Scientist: The target is the HTH-type transcriptional regulator SarZ: MDVNDVVQPSVLIKKLLEKKIAPIMKEYDLRIVELDILFFLSKDEHLDTAKEIMQKKHLSKAHISKSIDNLKKRNLIRISEDAQDHRILHIALDESAYKVVDKVMKVYTECLQTIHKGITEEEWETVHRVLHKMLQNIEEAI

The starting minibinder is: SRRALLIELRDLLRKLVSLAGKVKEPFRRSQRGEQVDDREGVNNLVALVETIEKVAAVIKKLQ

Computed backbone of the complex, before any changes:
């Protein structure tokens, strides 16, 4: 296989997502990291501190701090101190953020449907079998 | 070395088997119209494809 002649499929998937997300980013003046944080908060009610988001999303301290500031300035999140430990800050979606989250969710749904179109369960099973055989062959060669 | 490349390939293949499972179940739920985390589904697909690309690169080095 000549790598120079093949466009990497992972790049194509990322470009499709970026193309569909770009209008949302422009409409709300948000970056992709900020949309990711909003989406995370909409799905995981048990993990809502800056530290937990940073760890789960593998974000640097600088990235999370800047993104939270931008989201707060746009009134998309609310920040409150923990009742037991004032050093802990909790982050919650503001009511206004749900429209943005819904638009982002629709983009992910459309991307997933586009990518899976025409792929059968039998085809997925075949991929699994091939990978398992390759793994067995390598384990024997080591 | 050849042995180091074969070990890397084994580890990548183990990762691929795991990712194939993570993609299959949400795919089935989505086809039935069930509520799924479609963001996680896309991320797992990207990881699967990236790992396949790494396997191809290691195989090329072994040739």
């Amino acid at each position: 296989m000549d790598v120079n002649d093949v466009v990497q499929p992972s790049v194509l998937i990322k470009k499709l997502l970026e193309k569909k997300i770009a209008p949302i980013m422009k409409e709300y003046d948000l970056r992709i990291v900020e949309l990711d944080i909003l989406f995370f908060l909409s799905k995981d009610e048990h993990l809502d501190t800056a530290k937990e988001i940073m760890q789960k999303k593998h974000l640097s301290k600088a990235h999370i701090s800047k993104s939270i500031d931008n989201l707060k300035k746009r009134n998309l999140i609310r920040i409150s101190e923990d009742a037991q430990d004032h050093r802990i800050l909790h982050i919650a979606l503001d009511e206004s953020a749900y429209k943005v989250v819904d638009k982002v969710m629709k983009v992910y749904t459309e991307c997933l449907q586009t990518i899976h179109k025409g792929i059968t369960e039998e085809e997925w099973e075949t991929v699994h079998r091939v990978l398992h055989k390759m793994l067995q062959n390598i384990e024997e060669a080591i | 070395s050849r042995r180091a490349l074969l070990i890397e390939l084994r580890d990548l293949l183990r990762k691929l088997v795991s990712l194939a499972g993570k993609v299959k179940e949400p795919f089935r739920r989505s086809q039935r119209g069930e509520q799924v985390d479609d963001r996680e589904g896309v991320n797992n697909l990207v990881a699967l494809v990236e790992t396949i690309e790494k396997v191809a690169a290691v195989i090329k080095k072994l040739q």

All structures and outcomes here are computed, and none is confirmed by experiment.

What does L6Y+D38L do in the first round?

Colleague: It is predicted to be harmful. Binder Leu6 originally touches target Ile142, while binder Asp38 lies against target Tyr108, Thr109 and Leu112 and hydrogen-bonds to the threonine. Leucine's side chain cannot make that bond, which may matter, but the variant has no reliable placement to inspect.

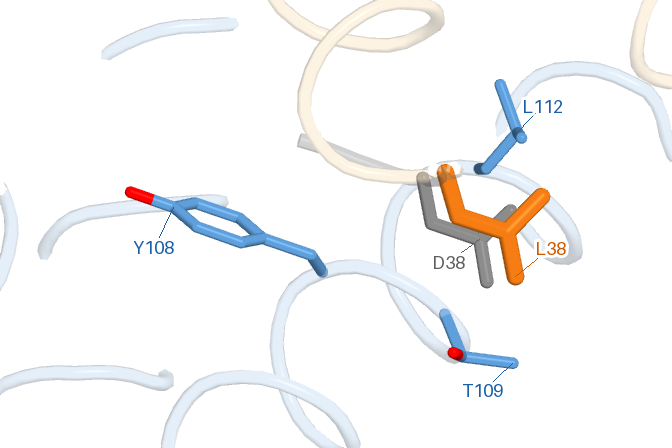
D38L near target Tyr108, Thr109 and Leu112, with the old side chain gray, the new one orange and target residues blue. Throughout, dashed lines are the polar contacts of just the one model drawn; some don't hold up in repeat predictions, and the text doesn't count them.

Scientist: And L6F+R10Q?

Colleague: The modelled interaction gets weaker. Binder Arg10 rests against target Glu139 and shares target Ile142 with binder Leu6. Losing a positive charge or adding a ring could disturb this patch, though the new arrangement is uncertain.

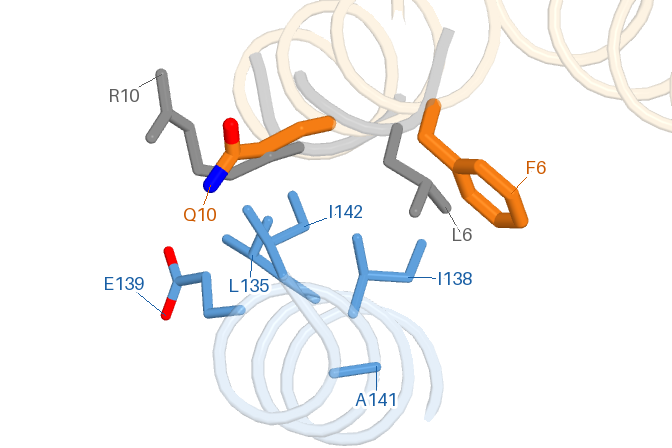
L6F+R10Q near target Ile138, Glu139 and Ile142.

Scientist: What about L9F+D38E?

Colleague: That pair is predicted to be deleterious. It enlarges binder Leu9, which meets target Ile138, and lengthens the acid bonded to target Thr109. Either might spoil the fit, but the new contacts cannot be assigned.

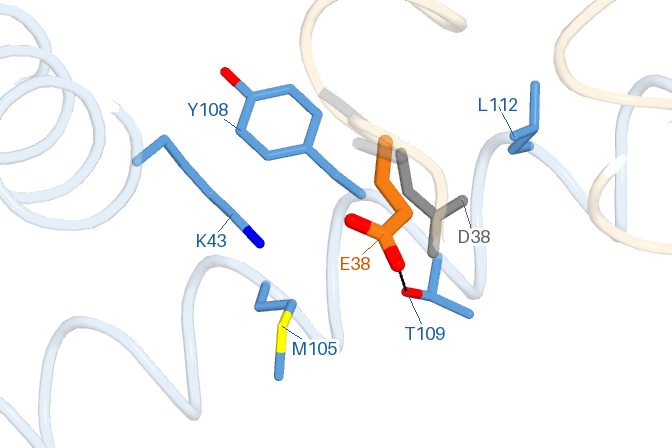
D38E near target Tyr108, Thr109 and Leu112.

Scientist: How does D37L+V49A fare?

Colleague: It is predicted to be neutral. In the binder's loop, Asp37 has no stable partner, whereas Leu37 reaches target Tyr108, Thr109 and Leu112. However, the smaller binder Ala49 loses target Ile13, and binder Asp38 lets go of target Thr109. Gains and losses may cancel, and the start remains the working design.

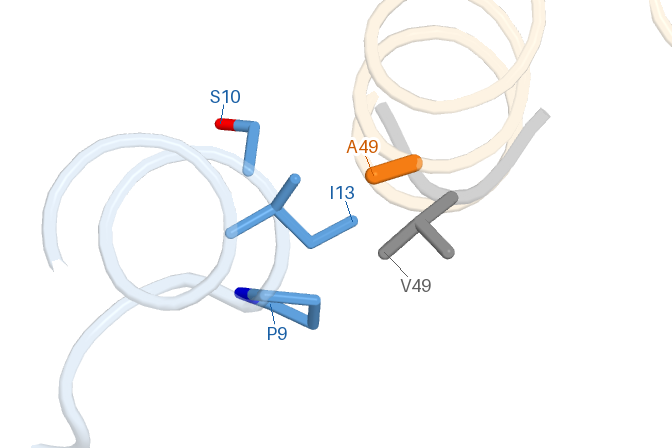
V49A beside target Pro9, Ser10 and Ile13.

Scientist: What happens with E53T alone?

Colleague: The modelled interaction weakens. Binder Glu53 lies along target Gln8 and Pro9 and hydrogen-bonds to both the backbone and side chain of target Ser10. Threonine is probably too short to do the same, although its position is unresolved.

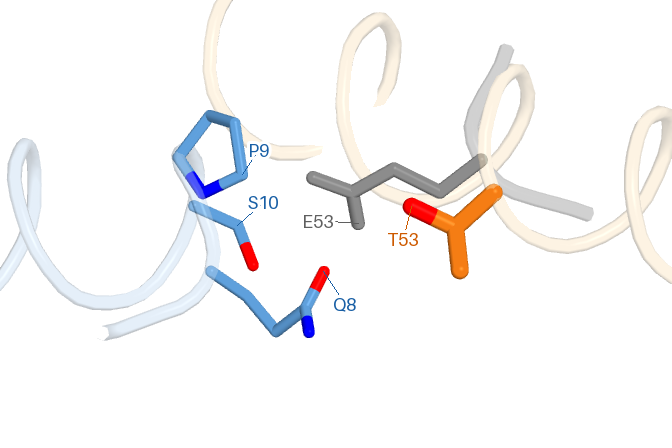
E53T beside target Gln8, Pro9 and Ser10.

Scientist: And I7W+F27L?

Colleague: These are predicted to be harmless, but are not kept. Binder Trp7 meets target Ile142 as isoleucine does, and binder Leu27 retains target His116. Binder Asp37 gains a salt bridge to target Lys43, without evident benefit.

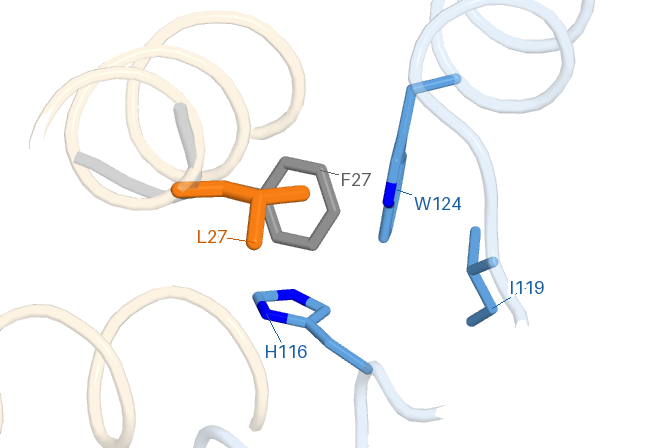
F27L near target His116, Ile119 and Trp124.

Scientist: What comes of R39W+V42F?

Colleague: The modelled interaction gets stronger, and this becomes the working design. Binder Val42 reaches only target Tyr108 and Leu112; phenylalanine adds target Ile13, Leu17 and Cys111. Binder Trp39 keeps target Phe39 and Tyr108 but gives up arginine's salt bridge to target Asp36. Filling the hydrophobic pocket plausibly drives the gain, though the mutations are not separated.

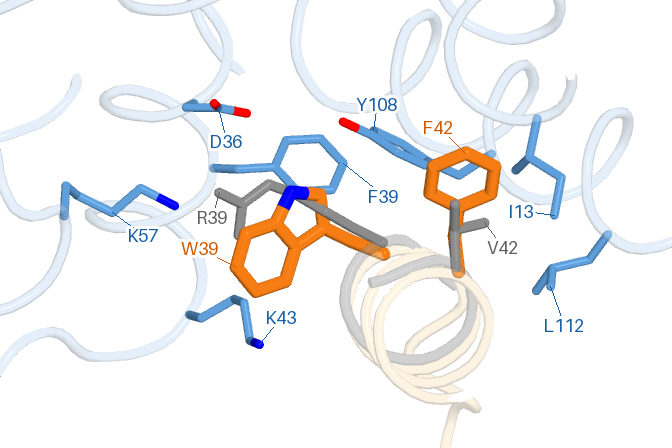
R39W+V42F among target Ile13, Asp36, Phe39, Tyr108 and Leu112.

Scientist: From there, what does D37Q+V49N do?

Colleague: It is predicted to be neutral and is set aside. Binder Gln37 trades aspartate's salt bridge with target Lys43 for a graze of target Met105. Binder Asn49 keeps valine's neighbours, target Pro9, Ser10 and Ile13, suggesting that this spot tolerates some polarity.

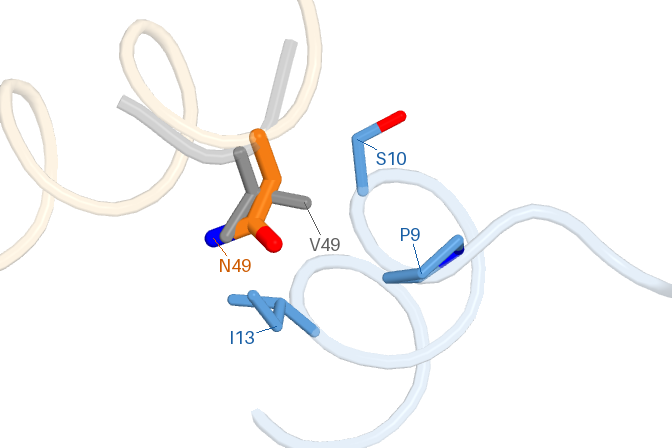
V49N beside target Pro9, Ser10 and Ile13.

Scientist: How about E50P+E53D?

Colleague: This round is predicted to be harmful. Binder Glu50 forms a salt bridge with target Lys14; proline removes that charge and tends to break helices. Aspartate at binder position 53 may fall short of target Ser10. Both explanations are inferences, since the variant cannot be placed with confidence.

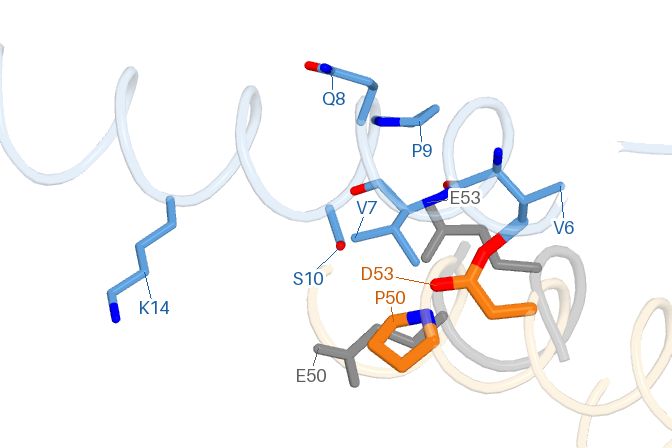
E50P+E53D near target Gln8, Pro9, Ser10 and Lys14.

Scientist: And L9W+E53S?

Colleague: The modelled interaction gets weaker. Binder Trp9 still meets target Ile138, but binder Ser53 merely brushes target Pro9 and loses the hydrogen bonds to target Ser10. Tryptophan may contribute, yet every variant that shortens Glu53 suffers, suggesting that its reach matters.

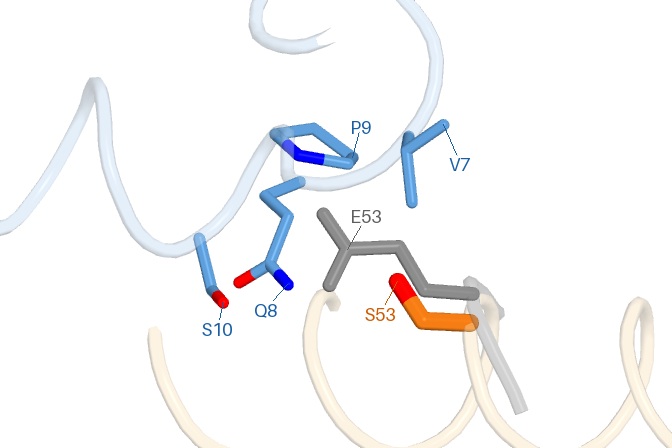
E53S near target Gln8, Pro9 and Ser10.

Scientist: What is the effect of L16F+V46R?

Colleague: It is predicted to be deleterious. Binder Phe16 keeps target Leu131. Binder Val46 lightly touches target Ile13 and Lys14, whereas arginine meets target Ile32 instead, and binder Asp38 loses target Tyr108 and Thr109. The larger side chains may shift how the binder sits.

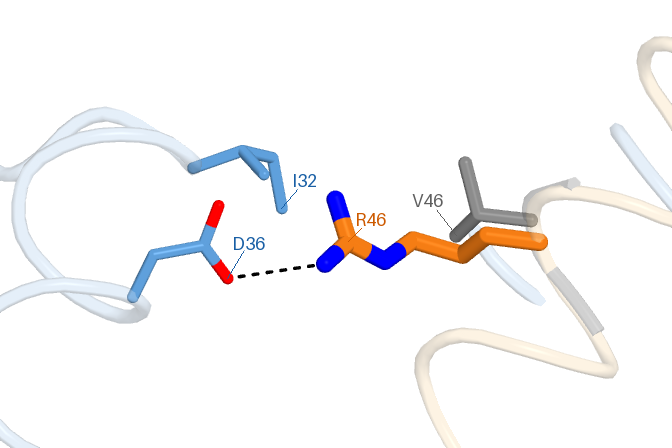
V46R near target Ile32 and Asp36, with the old binder laid onto the new pose.

Scientist: What about L13F by itself?

Colleague: It is predicted to be beneficial and joins the working design. Binder Leu13 contacts target Met134 and Leu135, and phenylalanine extends this to target Leu131 and Ile138. The broader ring seems to cover this hydrophobic helix face more fully.

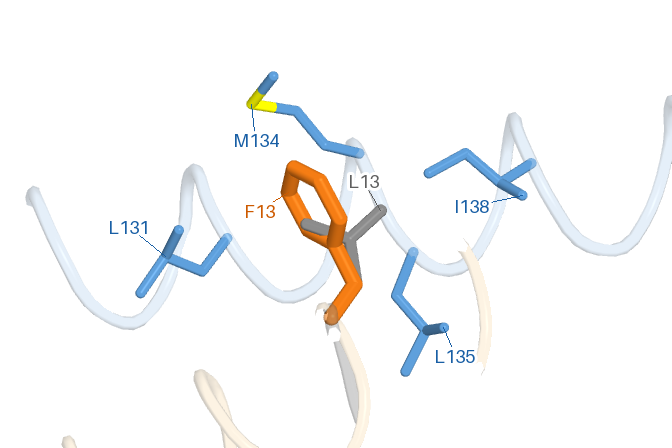
L13F against target Leu131, Met134, Leu135 and Ile138.

Scientist: And V49L?

Colleague: The modelled interaction is about the same, so valine stays. Binder Leu49 meets the same target Pro9, Ser10 and Ile13, so its extra bulk finds no new partner.

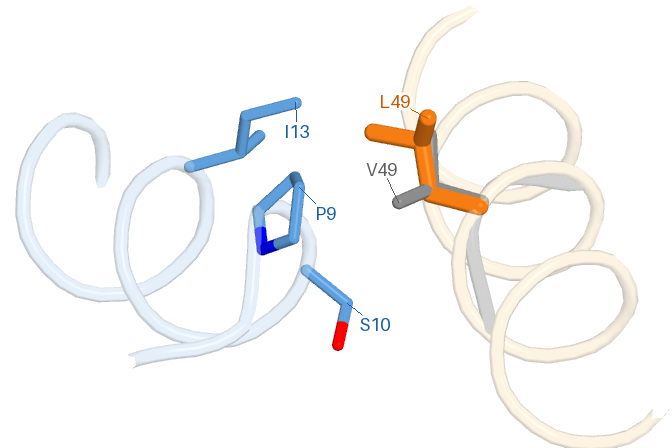
V49L beside target Pro9, Ser10 and Ile13.

Scientist: How does V17I+W39R turn out?

Colleague: The pair is predicted to be helpful, and both carry forward. Binder Ile17 keeps target Leu131, His132 and Leu135, and packing against target His128 replaces a backbone hydrogen bond. The restored binder Arg39 keeps target Phe39 and Tyr108 and adds Met105, despite the like charge of target Lys57 nearby. Neither mutation earns sole credit, but Trp39 appears dispensable.

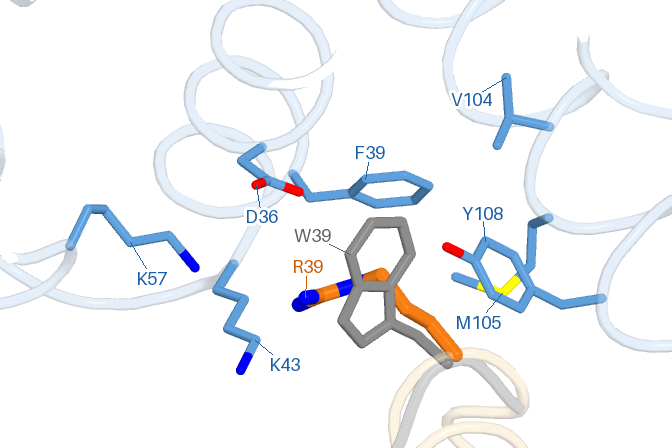
W39R among target Asp36, Phe39, Lys57, Met105 and Tyr108.

Scientist: What does L16A+P26H do?

Colleague: The modelled interaction strengthens, and both enter the working design. Binder Ala16 still touches target Leu131. Binder Pro26 has no consistent contact, while histidine reaches target Leu112, and binder Phe27 gains target Leu112 and Trp124. Removing a proline may let the helix settle, although alanine could contribute too.

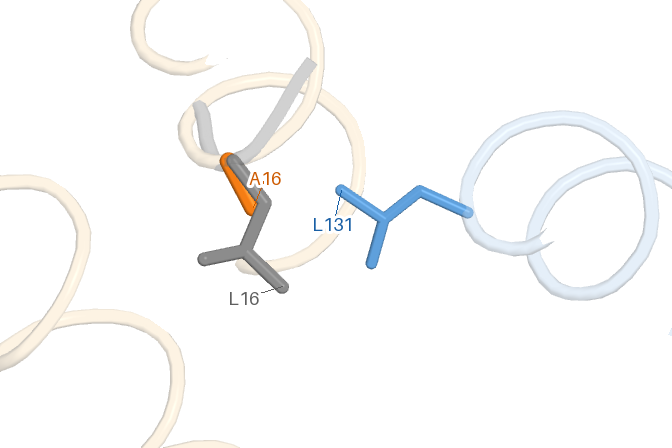
L16A beside target Leu131.

Scientist: And I17V+F27T?

Colleague: That is predicted to be neutral, and neither is kept. Binder Val17 returns to a backbone hydrogen bond with target His128. Binder Thr27 loses target Leu112 and His116, keeps Trp124 and adds Glu121, so a ring seems optional there.

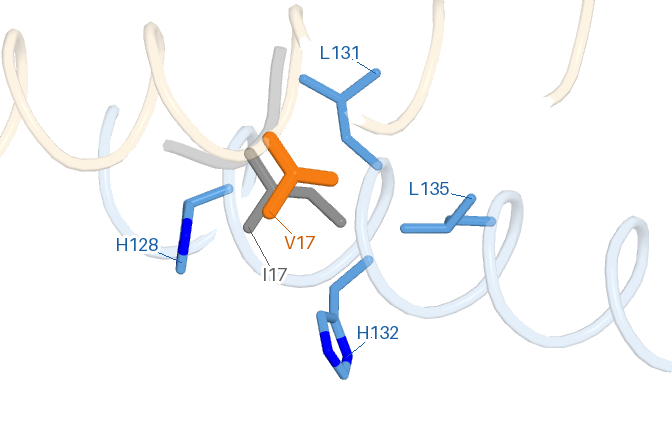
I17V among target His128, Leu131, His132 and Leu135.

Scientist: What about R3N+Q31K?

Colleague: It is predicted to be harmless, and the working design stands. Binder position 3 only skims target Ile142 either way, and binder Lys31 loses glutamine's faint contact with target His116. Both positions look peripheral.

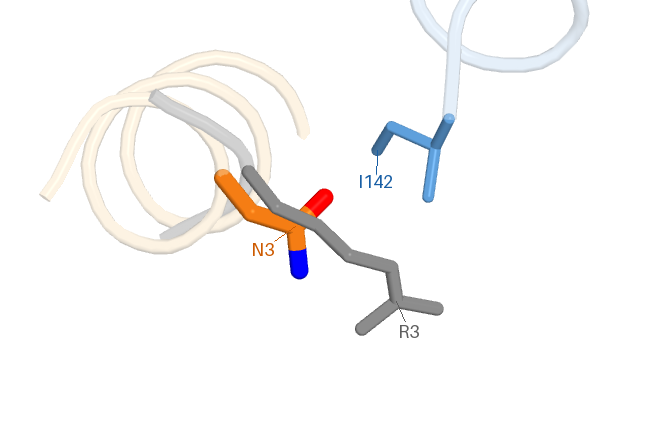
R3N near target Ile142.

Scientist: Which design is best overall?

Colleague: The one carrying L13F+L16A+V17I+P26H+V42F, whose modelled interaction is far stronger than the start's, with a confidently predicted interface: SRRALLIELRDLFRKAISLAGKVKEHFRRSQRGEQVDDREGFNNLVALVETIEKVAAVIKKLQ

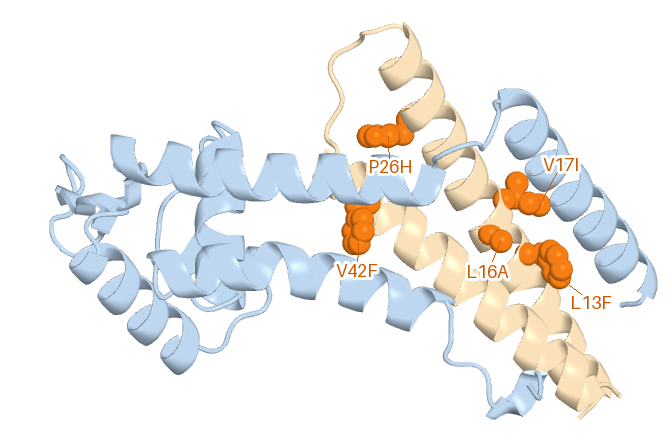
The whole final complex, with the target pale blue, the binder pale orange and side chains that differ from the start as orange spheres.

Scientist: So what does SarZ want from a binder?

Colleague: The predictions favor hydrophobic coverage of two patches. On the binder's first helix, Phe13 and a branched residue at 17 cover the target face around Leu131 and Leu135. On its second, Phe42 fits between target Ile13, Leu17, Tyr108 and Leu112. Only Phe13 has its benefit isolated, and binder Ala16 and His26 are favored as a pair.

They also favor keeping the polar anchors, most clearly binder Glu53 at target Ser10. Less directly, they support binder Glu50 at target Lys14, binder Asp38 at target Thr109 and binder Arg10 by target Glu139. Binder positions 27, 37 and 49 appear tolerant.

Avoid shortening binder Glu53. Proline at binder position 50, arginine at 46 and aromatic rings at 6, 9 or 16 also deserve caution, though each appears only alongside another mutation in a variant predicted to be weaker.